The target is a DUF503 domain-containing protein from Bacteria, and the chain shown may be one domain of it. Residues are numbered sequentially along each chain, so the binder's numbers follow no antibody scheme.

Target sequence: MKCCLGLLTVELHFGESRSLKDRRRIMNSVKERIRQRFNVSVAEADFGDVWQRGGLIISGAAVTPAAVEQCFRSLLSFLEEDPRILVISPQIRYYE

The binder is a nanobody of 112 residues, and its starting version serves as the first working design.

Starting binder sequence: EVQLVESGGGLVQAGGSLRLSCVASGIISDKSQMAWYRQPPGNERDWVATIYSGITFYADSVKGRFTVSRDNAKNTLYLQMNSLEPEDTATYYCWDLKRFIWGQGTLVTVSS

Computed backbone of the complex, before any changes:
């Protein structure tokens, strides 16, 4: 059976955030919007006390690396359209 | 369709400087996020720097030594690398997030 797991890690910059509470609200919104549109698992990465920065850990499975890449490409395009965040340093790894 | 071509790599002594260029074959805008990544020999590709609308971000290992910039009139992304160390030896890649494309890379070798 052919299968591939993908891991997408991203750092986010919250340019419009004015507080840690604001960042949390935006991050929770982003995570929920990802879950609603994409068949992936989403977790936050530990980024310490920097309230303008955060991280996402995203995993997905498909039959091929190309299918995983297409999913993550669509996900990254979706994030790029959100004016509340800026995607920094996306990194994709594949496990076959 | 856009293609990215990196250039400016080469051999340089530790403490030296190099300026890398990445020329896009299509229009890039201030609203296009672009980045530099590098792949040291035998290692995975690592993030170096990102630029979006004049705002820049750097990996801790290069902060203060590297400067990313872009010239939209020339469709070119630059990486100015100063105070180079042997650990900076890698193939450097330009990346366009929106189009999800990489260049072919340019090799930088820093000798001690």
């Amino acid at each position: 059976m052919k299968c591939c797991l993908g891991l997408l890690t991203v750092e986010l910059h919250f340019g419009e955030s004015r507080s840690l509470k604001d960042r949390r609200r935006i991050m929770n919104s982003v995570k929920e919007r990802i879950r609603q549109r994409f068949n992936v698992s989403v977790a936050e990465a530990d980024f310490g006390d920097v309230w303008q920065r955060g991280g996402l850990i995203i995993s997905g499975a498909a039959v091929t690396p190309a299918a995983v890449e297409q999913c993550f490409r669509s996900l990254l395009s979706f994030l790029e359209e959100d004016p509340r965040i800026l995607v920094i340093s996306p990194q994709i790894r594949y496990y076959e | 369709e856009v293609q990215l071509v990196e250039s400016g790599g080469g051999l340089v002594q530790a403490g030296g400087s190099l300026r890398l260029s990445c020329v896009a074959s299509g229009i890039i805008s201030d609203k296009s996020q672009m980045a530099w990544y590098r792949q040291p020999p035998g290692n995975e590709r690592d993030w170096v720097a990102t630029i979006y609308s004049g705002i820049t971000f750097y990996a801790d290992s290069v902060k203060g030594r590297f400067t990313v910039s872009r010239d939209n009139a020339k469709n070119t992304l630059y990486l100015q690398m100063n105070s180079l160390e042997p650990e900076d030896t890698a193939t450097y890649y330009c990346w366009d997030l929106k189009r999800f494309i990489w260049g072919q890379g340019t090799l930088v070798t820093v000798s001690s």

The structures and binding effects described here are all computed; none is a laboratory measurement.

The modelled site on the target combines strand residues such as H13 and I92, a helix face with E69, R73, L76 and E80, and the loop from L86 to P90. In the starting complex, binder F57 in CDR2 packs on target H13, L86 and I88, while T50 and Y52 lie against I88 and L86. In CDR3, W95 packs on P90, L97 on V87, and F100 on E69, R73, L76 and I92. Q33 in CDR1 hydrogen-bonds to the backbone of V87. From the framework, Y37 hydrogen-bonds to the backbone of P90, W47 packs on S89, E44 pairs with R93, and the backbone of R45 hydrogen-bonds to Q91.

The first mutant combines T50Y, R99P and F100Y. In the working design, T50 packs on target I88, R99 makes slight contact with R73, and F100 covers E69, R73, L76 and I92. The predicted effect on the binder's hold on the target is a far looser one, so the working design stands. The model gives no dependable placement for the new side chains. T50Y puts a bulky ring where a small residue sits, which may contribute, but the three mutations cannot be separated.

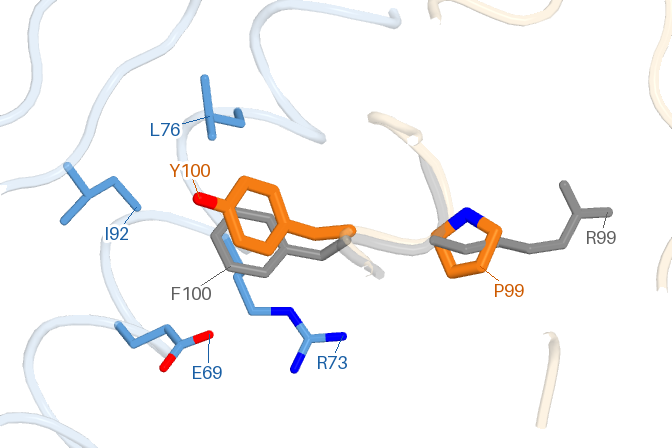
Close-up of F100Y and R99P in the binder, old side chains gray and new ones orange, with target residues E69, R73, L76 and I92 in blue. The close-ups each come from a single predicted structure, whose polar contacts are dashed; the text goes by what most predictions agree on, which may be fewer bonds.

The next mutant is Q33V/L97I. Q33 hydrogen-bonds to the backbone of target V87, and L97 packs on the same residue. Q33V/L97I likely makes the nanobody a tighter binder than the working design, and both mutations are carried forward. V33 keeps only slight contact with L86 and V87, I97 moves to P90, and T50 gains a hydrogen bond to the backbone of I88. Valine may suit the nonpolar side chains of L86 and V87 better than glutamine, though the pair shares the credit.

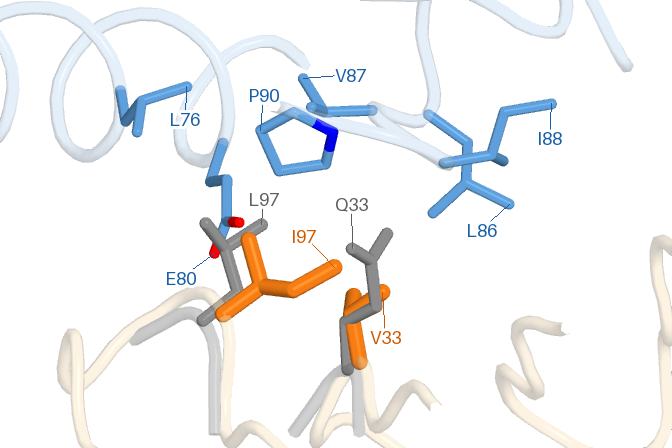
Close-up of L97I and Q33V in the binder, with target residues L76, E80, L86, V87, I88 and P90.

I97L returns position 97 to its starting residue while keeping V33. I97 packs on target P90. For I97L, predicted binding to the target is about steady, and I97 stays. L97 packs on E80 and V87 instead, while neighboring K98 loses its packing on E80. The two side chains are equally greasy and of equal size, which fits the level result. It also suggests that L97I is not the main source of the preceding gain.

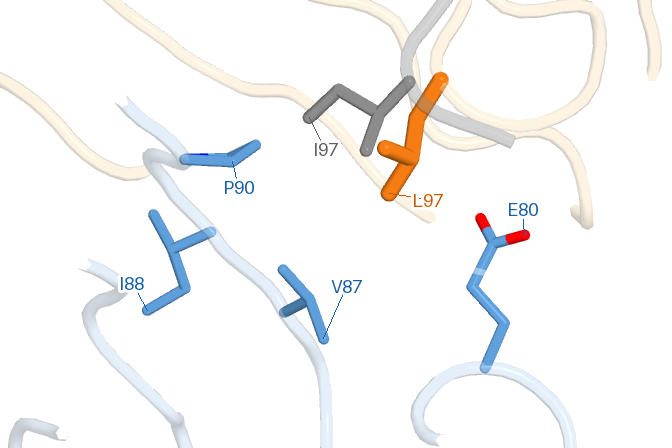
Close-up of I97L in the binder, with target residues E80, V87, I88 and P90.

I97Q places a polar side chain at the same position, where I97 packs on target P90. Regarding the target, the I97Q mutant is predicted to be a better binder than the working design, and it becomes the new one. Q97 hydrogen-bonds to E80 and to the backbone of V87, and still packs on E80 and P90. The backbone hydrogen bond from R45 to Q91 and the packing of K98 on E80 disappear. A neutral polar side chain probably suits this mix of acid and exposed backbone, enough to outweigh those losses.

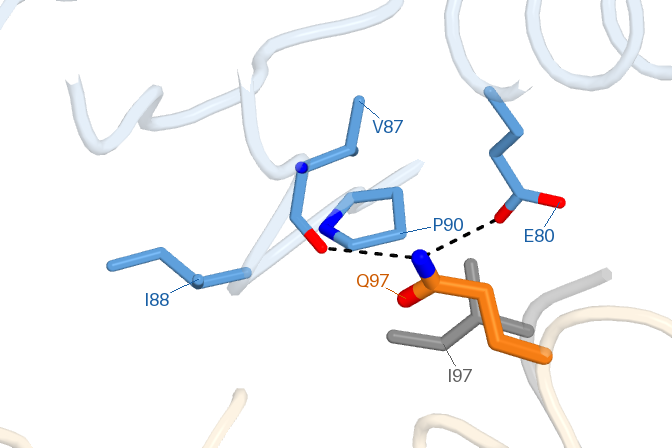
Close-up of I97Q in the binder, with target residues E80, V87, I88 and P90.

The next mutant, K31R/G54V/F100L, touches three loops. K31 in CDR1 and G54 in CDR2 have no steady target contact, while F100 in CDR3 now packs on target E69 and R73. The predicted change in hold is negligible, neither clearly tighter nor looser, and none of the three is kept. R31 and V54 remain without steady contacts. L100 gives up E69, packs on R73 and L76, and gains a backbone hydrogen bond to R73, which looks like an even exchange.

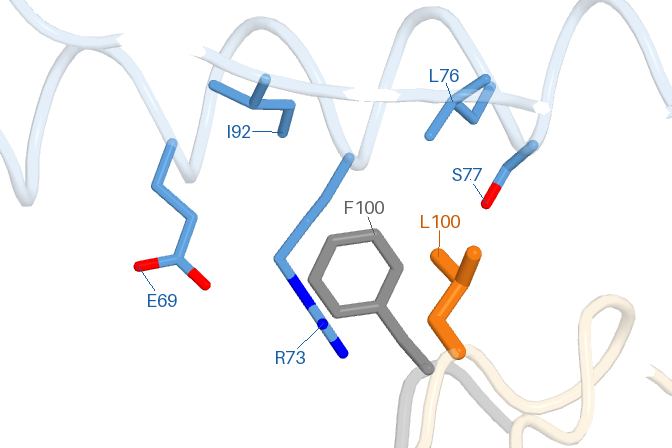
Close-up of F100L in the binder, with target residues E69, R73, L76, S77 and I92.

K31R is then made alone, at a position with no steady target contact. It likely leaves the nanobody about as tight a binder as the working design, which is retained. R31 finds no steady contact either. The swap preserves the positive charge, so little change is expected.

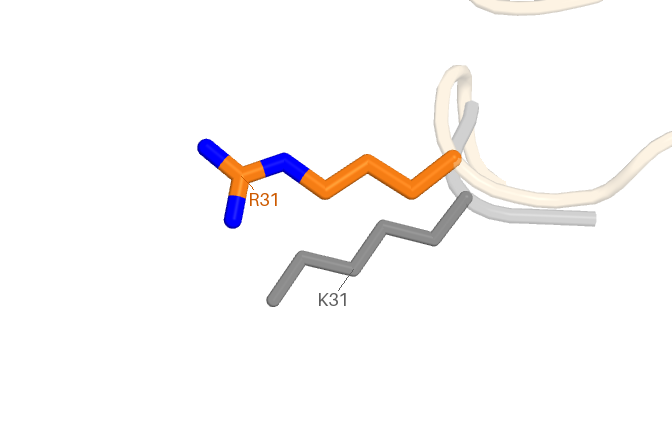
Close-up of K31R in the binder; no target residue is close enough to be drawn.

F57K changes the center of the CDR2 contact, where F57 packs on target H13, L86 and I88. For F57K, predicted binding to the target is far lower, and F57 is retained. The modelled complex no longer has a trustworthy arrangement, so no new contacts can be read. A charged, flexible chain is probably a poor substitute for an aromatic ring against L86 and I88.

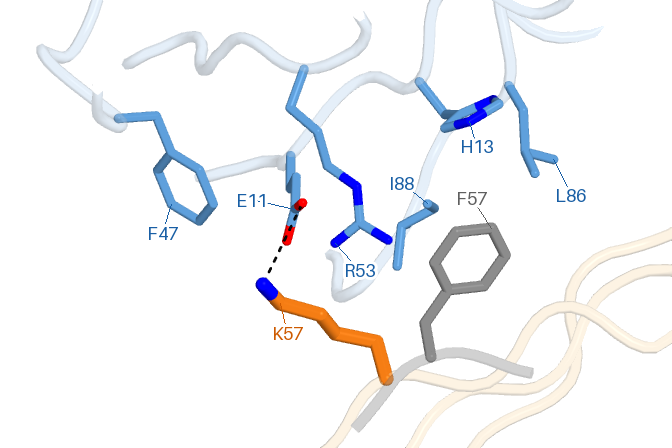
Close-up of F57K in the binder, with target residues E11, H13, F47, R53, L86 and I88.

F57L tests a nonpolar replacement against the same three target residues, H13, L86 and I88. Regarding the target, the F57L mutant is predicted to be a much worse binder than the working design, which does not change. Again the model offers no reliable pose. Leucine is greasy but smaller than phenylalanine and has no ring, so greasiness alone appears insufficient here.

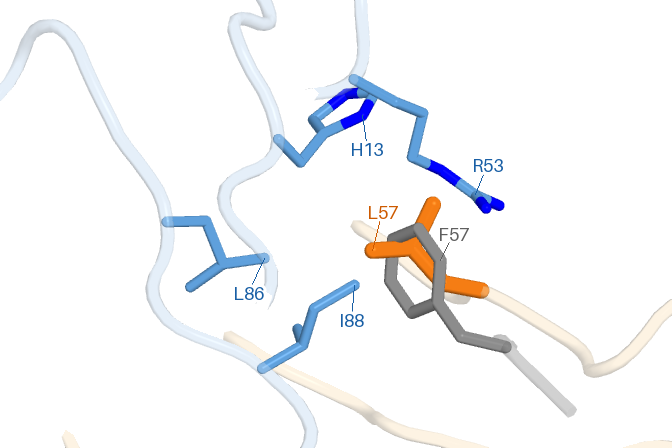
Close-up of F57L in the binder, with target residues H13, R53, L86 and I88.

Q97E changes the CDR3 residue that hydrogen-bonds to target E80 and to the backbone of V87, and packs on E80 and P90. The predicted result is a far looser hold, and Q97 remains. The placement of E97 is too uncertain to interpret. The two side chains are nearly the same size, so the likely problem is charge: a second acid would face E80.

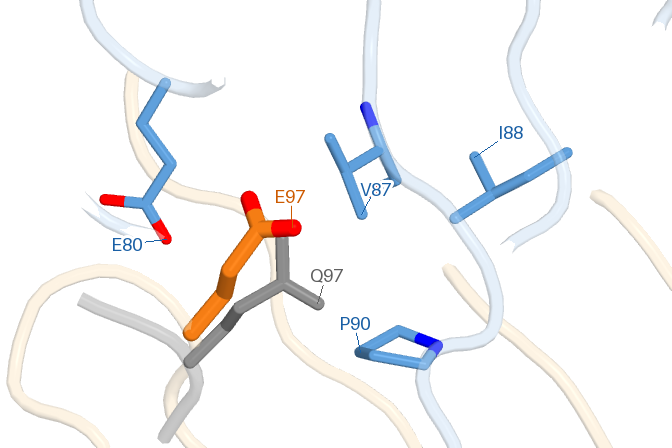
Close-up of Q97E in the binder, with target residues E80, V87, I88 and P90.

G54V/F100L repeats two earlier mutations without K31R. G54 has no steady target contact, and F100 packs on E69 and R73. The pair likely makes the nanobody neither noticeably tighter nor looser than the working design, and it is not carried forward. V54 stays free of steady contact, while L100 again packs on R73 and L76 and forms a backbone hydrogen bond to R73. As before, the exchange of contacts seems balanced.

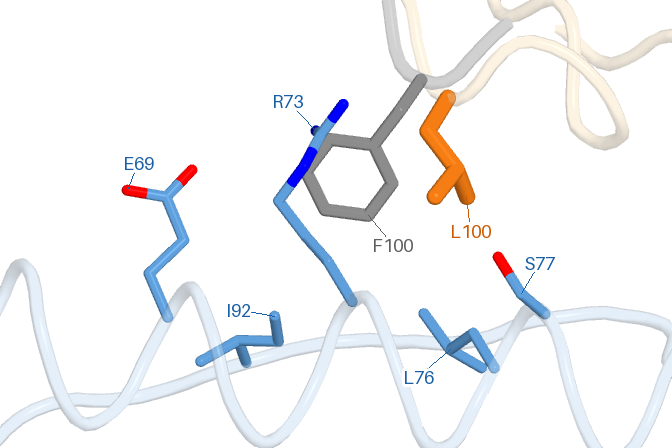
Close-up of F100L in the binder, with target residues E69, R73, L76, S77 and I92.

S32N lies in CDR1, where S32 has no steady target contact. For S32N, predicted binding to the target is about steady, and S32 is kept. N32 reaches nothing steadily either. One small polar residue replaces another away from the contacts, so a minimal effect is plausible.

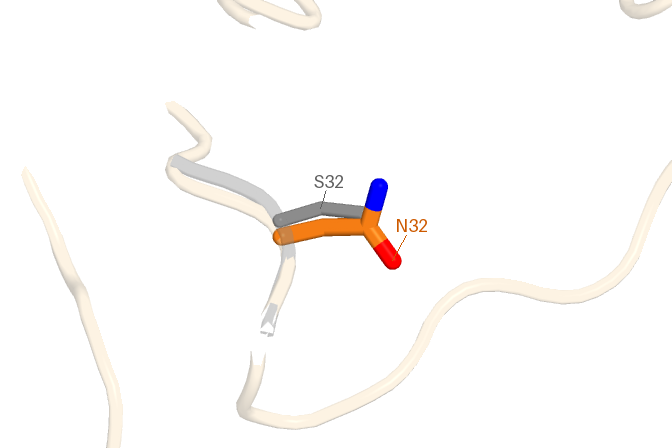
Close-up of S32N in the binder; no target residue is close enough to be drawn.

G54D adds a negative charge in CDR2, again where the working design has no steady target contact. Regarding the target, the G54D mutant is predicted to be about as good a binder as the working design, which carries on unchanged. D54 makes no steady contact, so its charge probably has little to act on.

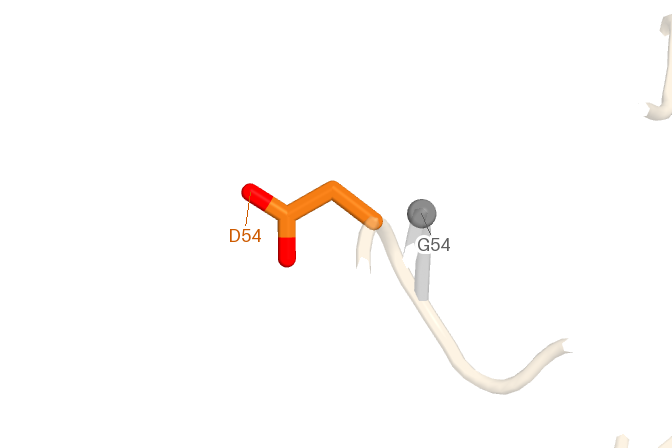
Close-up of G54D in the binder; no target residue is close enough to be drawn.

G54V/I55L/F100L adds a CDR2 mutation to a pair already seen. G54 and I55 have no steady target contact, and F100 packs on E69 and R73. The predicted hold on the target is tighter, and all three mutations enter the working design. L55 now lightly meets H13 and L86, V54 touches nothing steadily, and L100 packs on R73 and L76 with its backbone hydrogen bond to R73. Since G54V/F100L comes out level without it, I55L is the likely source of the gain, perhaps through its small nonpolar contact with L86.

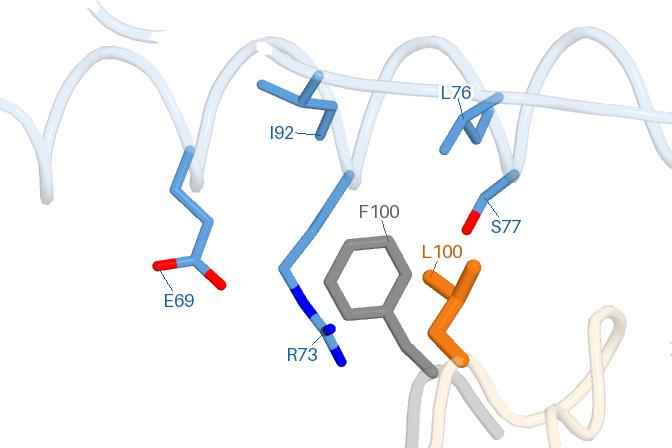
Close-up of F100L in the binder, with target residues E69, R73, L76, S77 and I92.

V33K/F57L/Q97M changes all three CDRs. V33 lightly touches target E80, L86 and V87; F57 packs on H13, L86 and I88; Q97 hydrogen-bonds to E80 and to the backbone of V87, and packs on E80, V87 and P90. The triple mutant is likely a far looser binder than the working design, which is retained. No dependable contacts emerge. F57L alone has already shown a loss of this size, so the effects of K33 and M97 remain unknown.

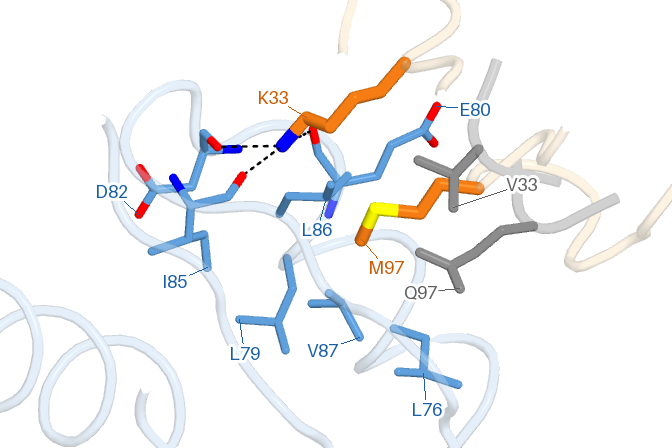
Close-up of Q97M and V33K in the binder, with target residues L76, L79, E80, D82, I85, L86 and V87.

T50E alters the CDR2 residue that packs on target I88 and hydrogen-bonds to its backbone. For T50E, predicted binding to the target is far lower, and T50 stays. The model cannot place the mutant convincingly. Glutamate is larger than threonine and charged, a doubtful match for nonpolar I88.

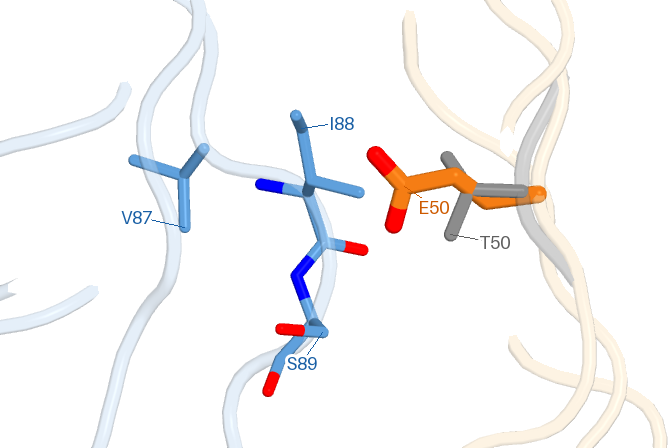
Close-up of T50E in the binder, laid onto the earlier design's pose, with target residues V87, I88 and S89.

F57L returns, now in a working design that contains L55 and L100. F57 still packs on target H13, L86 and I88. Regarding the target, the F57L mutant is again predicted to be a much worse binder than the working design, which keeps its phenylalanine. The pose is once more unreliable. Nearby L55 evidently does not compensate, which fits a need for the larger aromatic side chain.

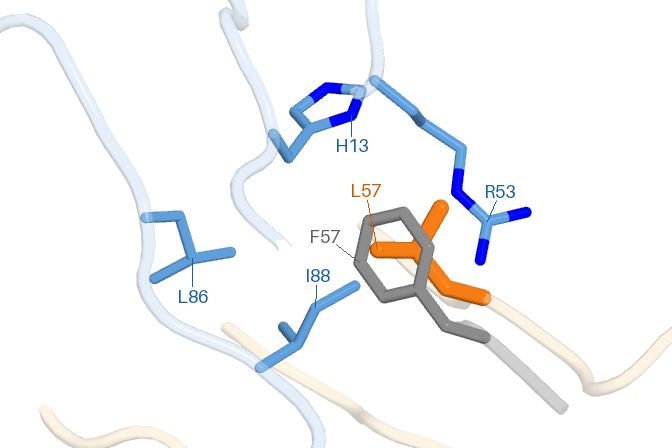
Close-up of F57L in the binder, with target residues H13, R53, L86 and I88.

T50N offers an uncharged polar alternative to T50, which packs on target I88 and hydrogen-bonds to its backbone. The predicted effect is a far looser hold, so T50 is retained. No credible set of new contacts is available. Asparagine has no charge to blame, but it is more polar than threonine and lacks its methyl group, which may weaken the match to I88.

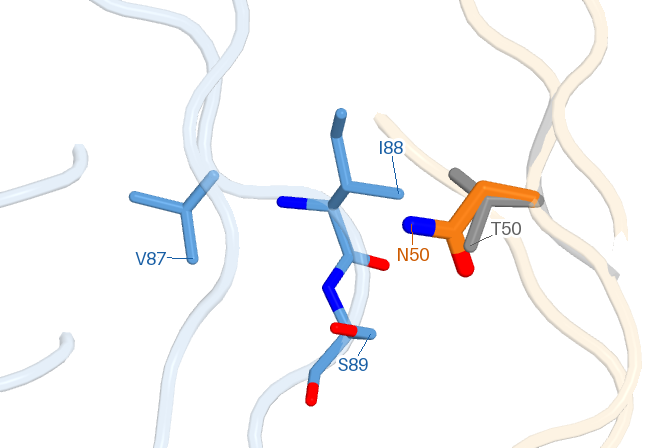
Close-up of T50N in the binder, laid onto the earlier design's pose, with target residues V87, I88 and S89.

Q97R/L100I changes two CDR3 contacts. Q97 hydrogen-bonds to target E80 and the backbone of V87, and packs on E80, V87 and P90; L100 packs on R73 and L76 and has a backbone hydrogen bond to R73. Q97R/L100I likely makes the nanobody a far looser binder than the working design, and neither mutation is kept. R97 forms a salt bridge with E80 but loses V87 and P90, while I100 retains only packing on R73. Y37 also stops packing on P90. Elsewhere, E44 pairs with R93 and W47 hydrogen-bonds to the backbone of I88. The lost contacts may outweigh the new ones, but they do not fully explain so large a drop.

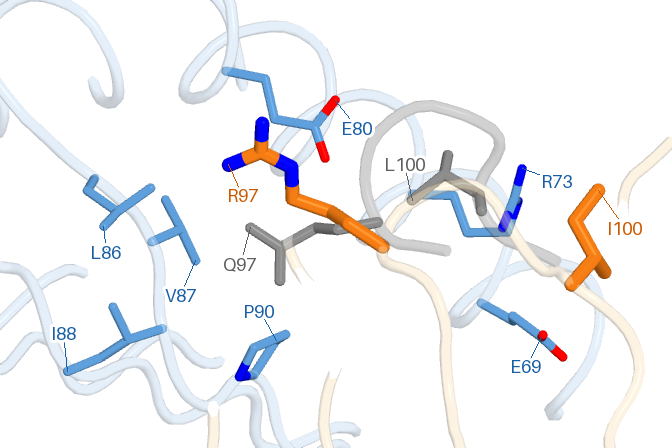
Close-up of Q97R and L100I in the binder, with target residues E69, R73, E80, L86, V87, I88 and P90.

T50S/Y52H/L55W changes three CDR2 residues. T50 packs on target I88 and hydrogen-bonds to its backbone, Y52 packs on L86, and L55 lightly touches H13 and L86. For this mutant, predicted binding to the target is lower, and the working design is unchanged. S50 keeps the hydrogen bond but not the packing, H52 still packs on L86, and W55 packs on H13 and L86. V33 gains packing on L86, while Y37 loses P90 and L100 loses L76. Serine's missing methyl group may matter, but the three mutations cannot be separated.

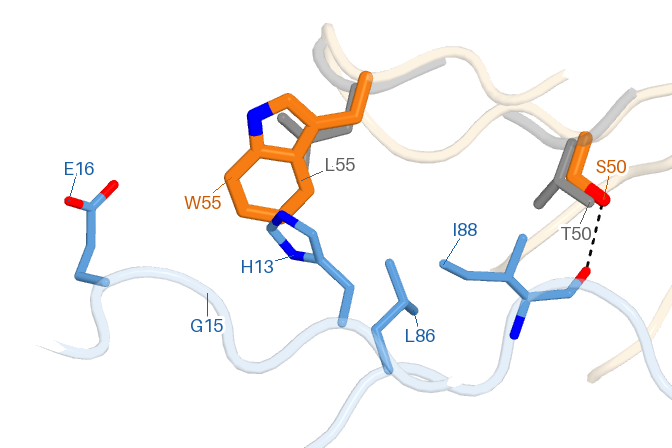
Close-up of L55W and T50S in the binder, with target residues H13, G15, E16, L86 and I88.

The best design overall therefore carries Q33V, G54V, I55L, L97Q and F100L relative to the start. It is predicted to bind far better than the starting nanobody, with moderate confidence in its modelled interface; whether it binds in reality is unknown.

Final binder sequence: EVQLVESGGGLVQAGGSLRLSCVASGIISDKSVMAWYRQPPGNERDWVATIYSVLTFYADSVKGRFTVSRDNAKNTLYLQMNSLEPEDTATYYCWDQKRLIWGQGTLVTVSS

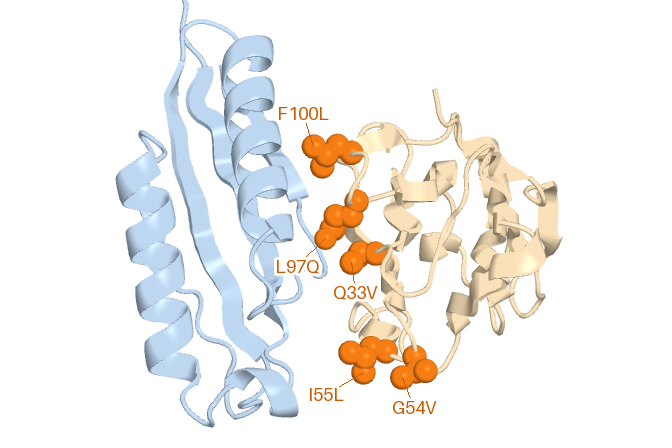
The whole final complex, with the target pale blue, the binder pale orange, and the side chains that differ from the start as orange spheres.

The predictions favor a binder that fills the target's H13, L86 and I88 surface with a large aromatic side chain. F57 does this, and neither lysine nor leucine replaces it. Beside it, position 50 favors threonine, small enough to pack on I88 while hydrogen-bonding to its backbone; glutamate and asparagine are strongly disfavored, and serine appears only in a weaker combination. Position 97 favors neutral, polar glutamine, which serves both E80 and the V87 backbone. An acid there should be avoided, and a salt bridge to E80 is no guarantee of improvement, though arginine is tested only alongside L100I.

Smaller nonpolar side chains suit the surrounding positions. Leucine at 55 probably helps, while valine at 33 is favored with less certainty because it arrives with L97I. At position 100, leucine meets R73 and L76 but seems roughly equivalent to phenylalanine. Y37, W47 and Y52 complete the modelled interface through P90, the I88 to Q91 stretch and L86, but none is tested alone. Positions 31, 32 and 54 tolerate the changes tried and offer little leverage by themselves.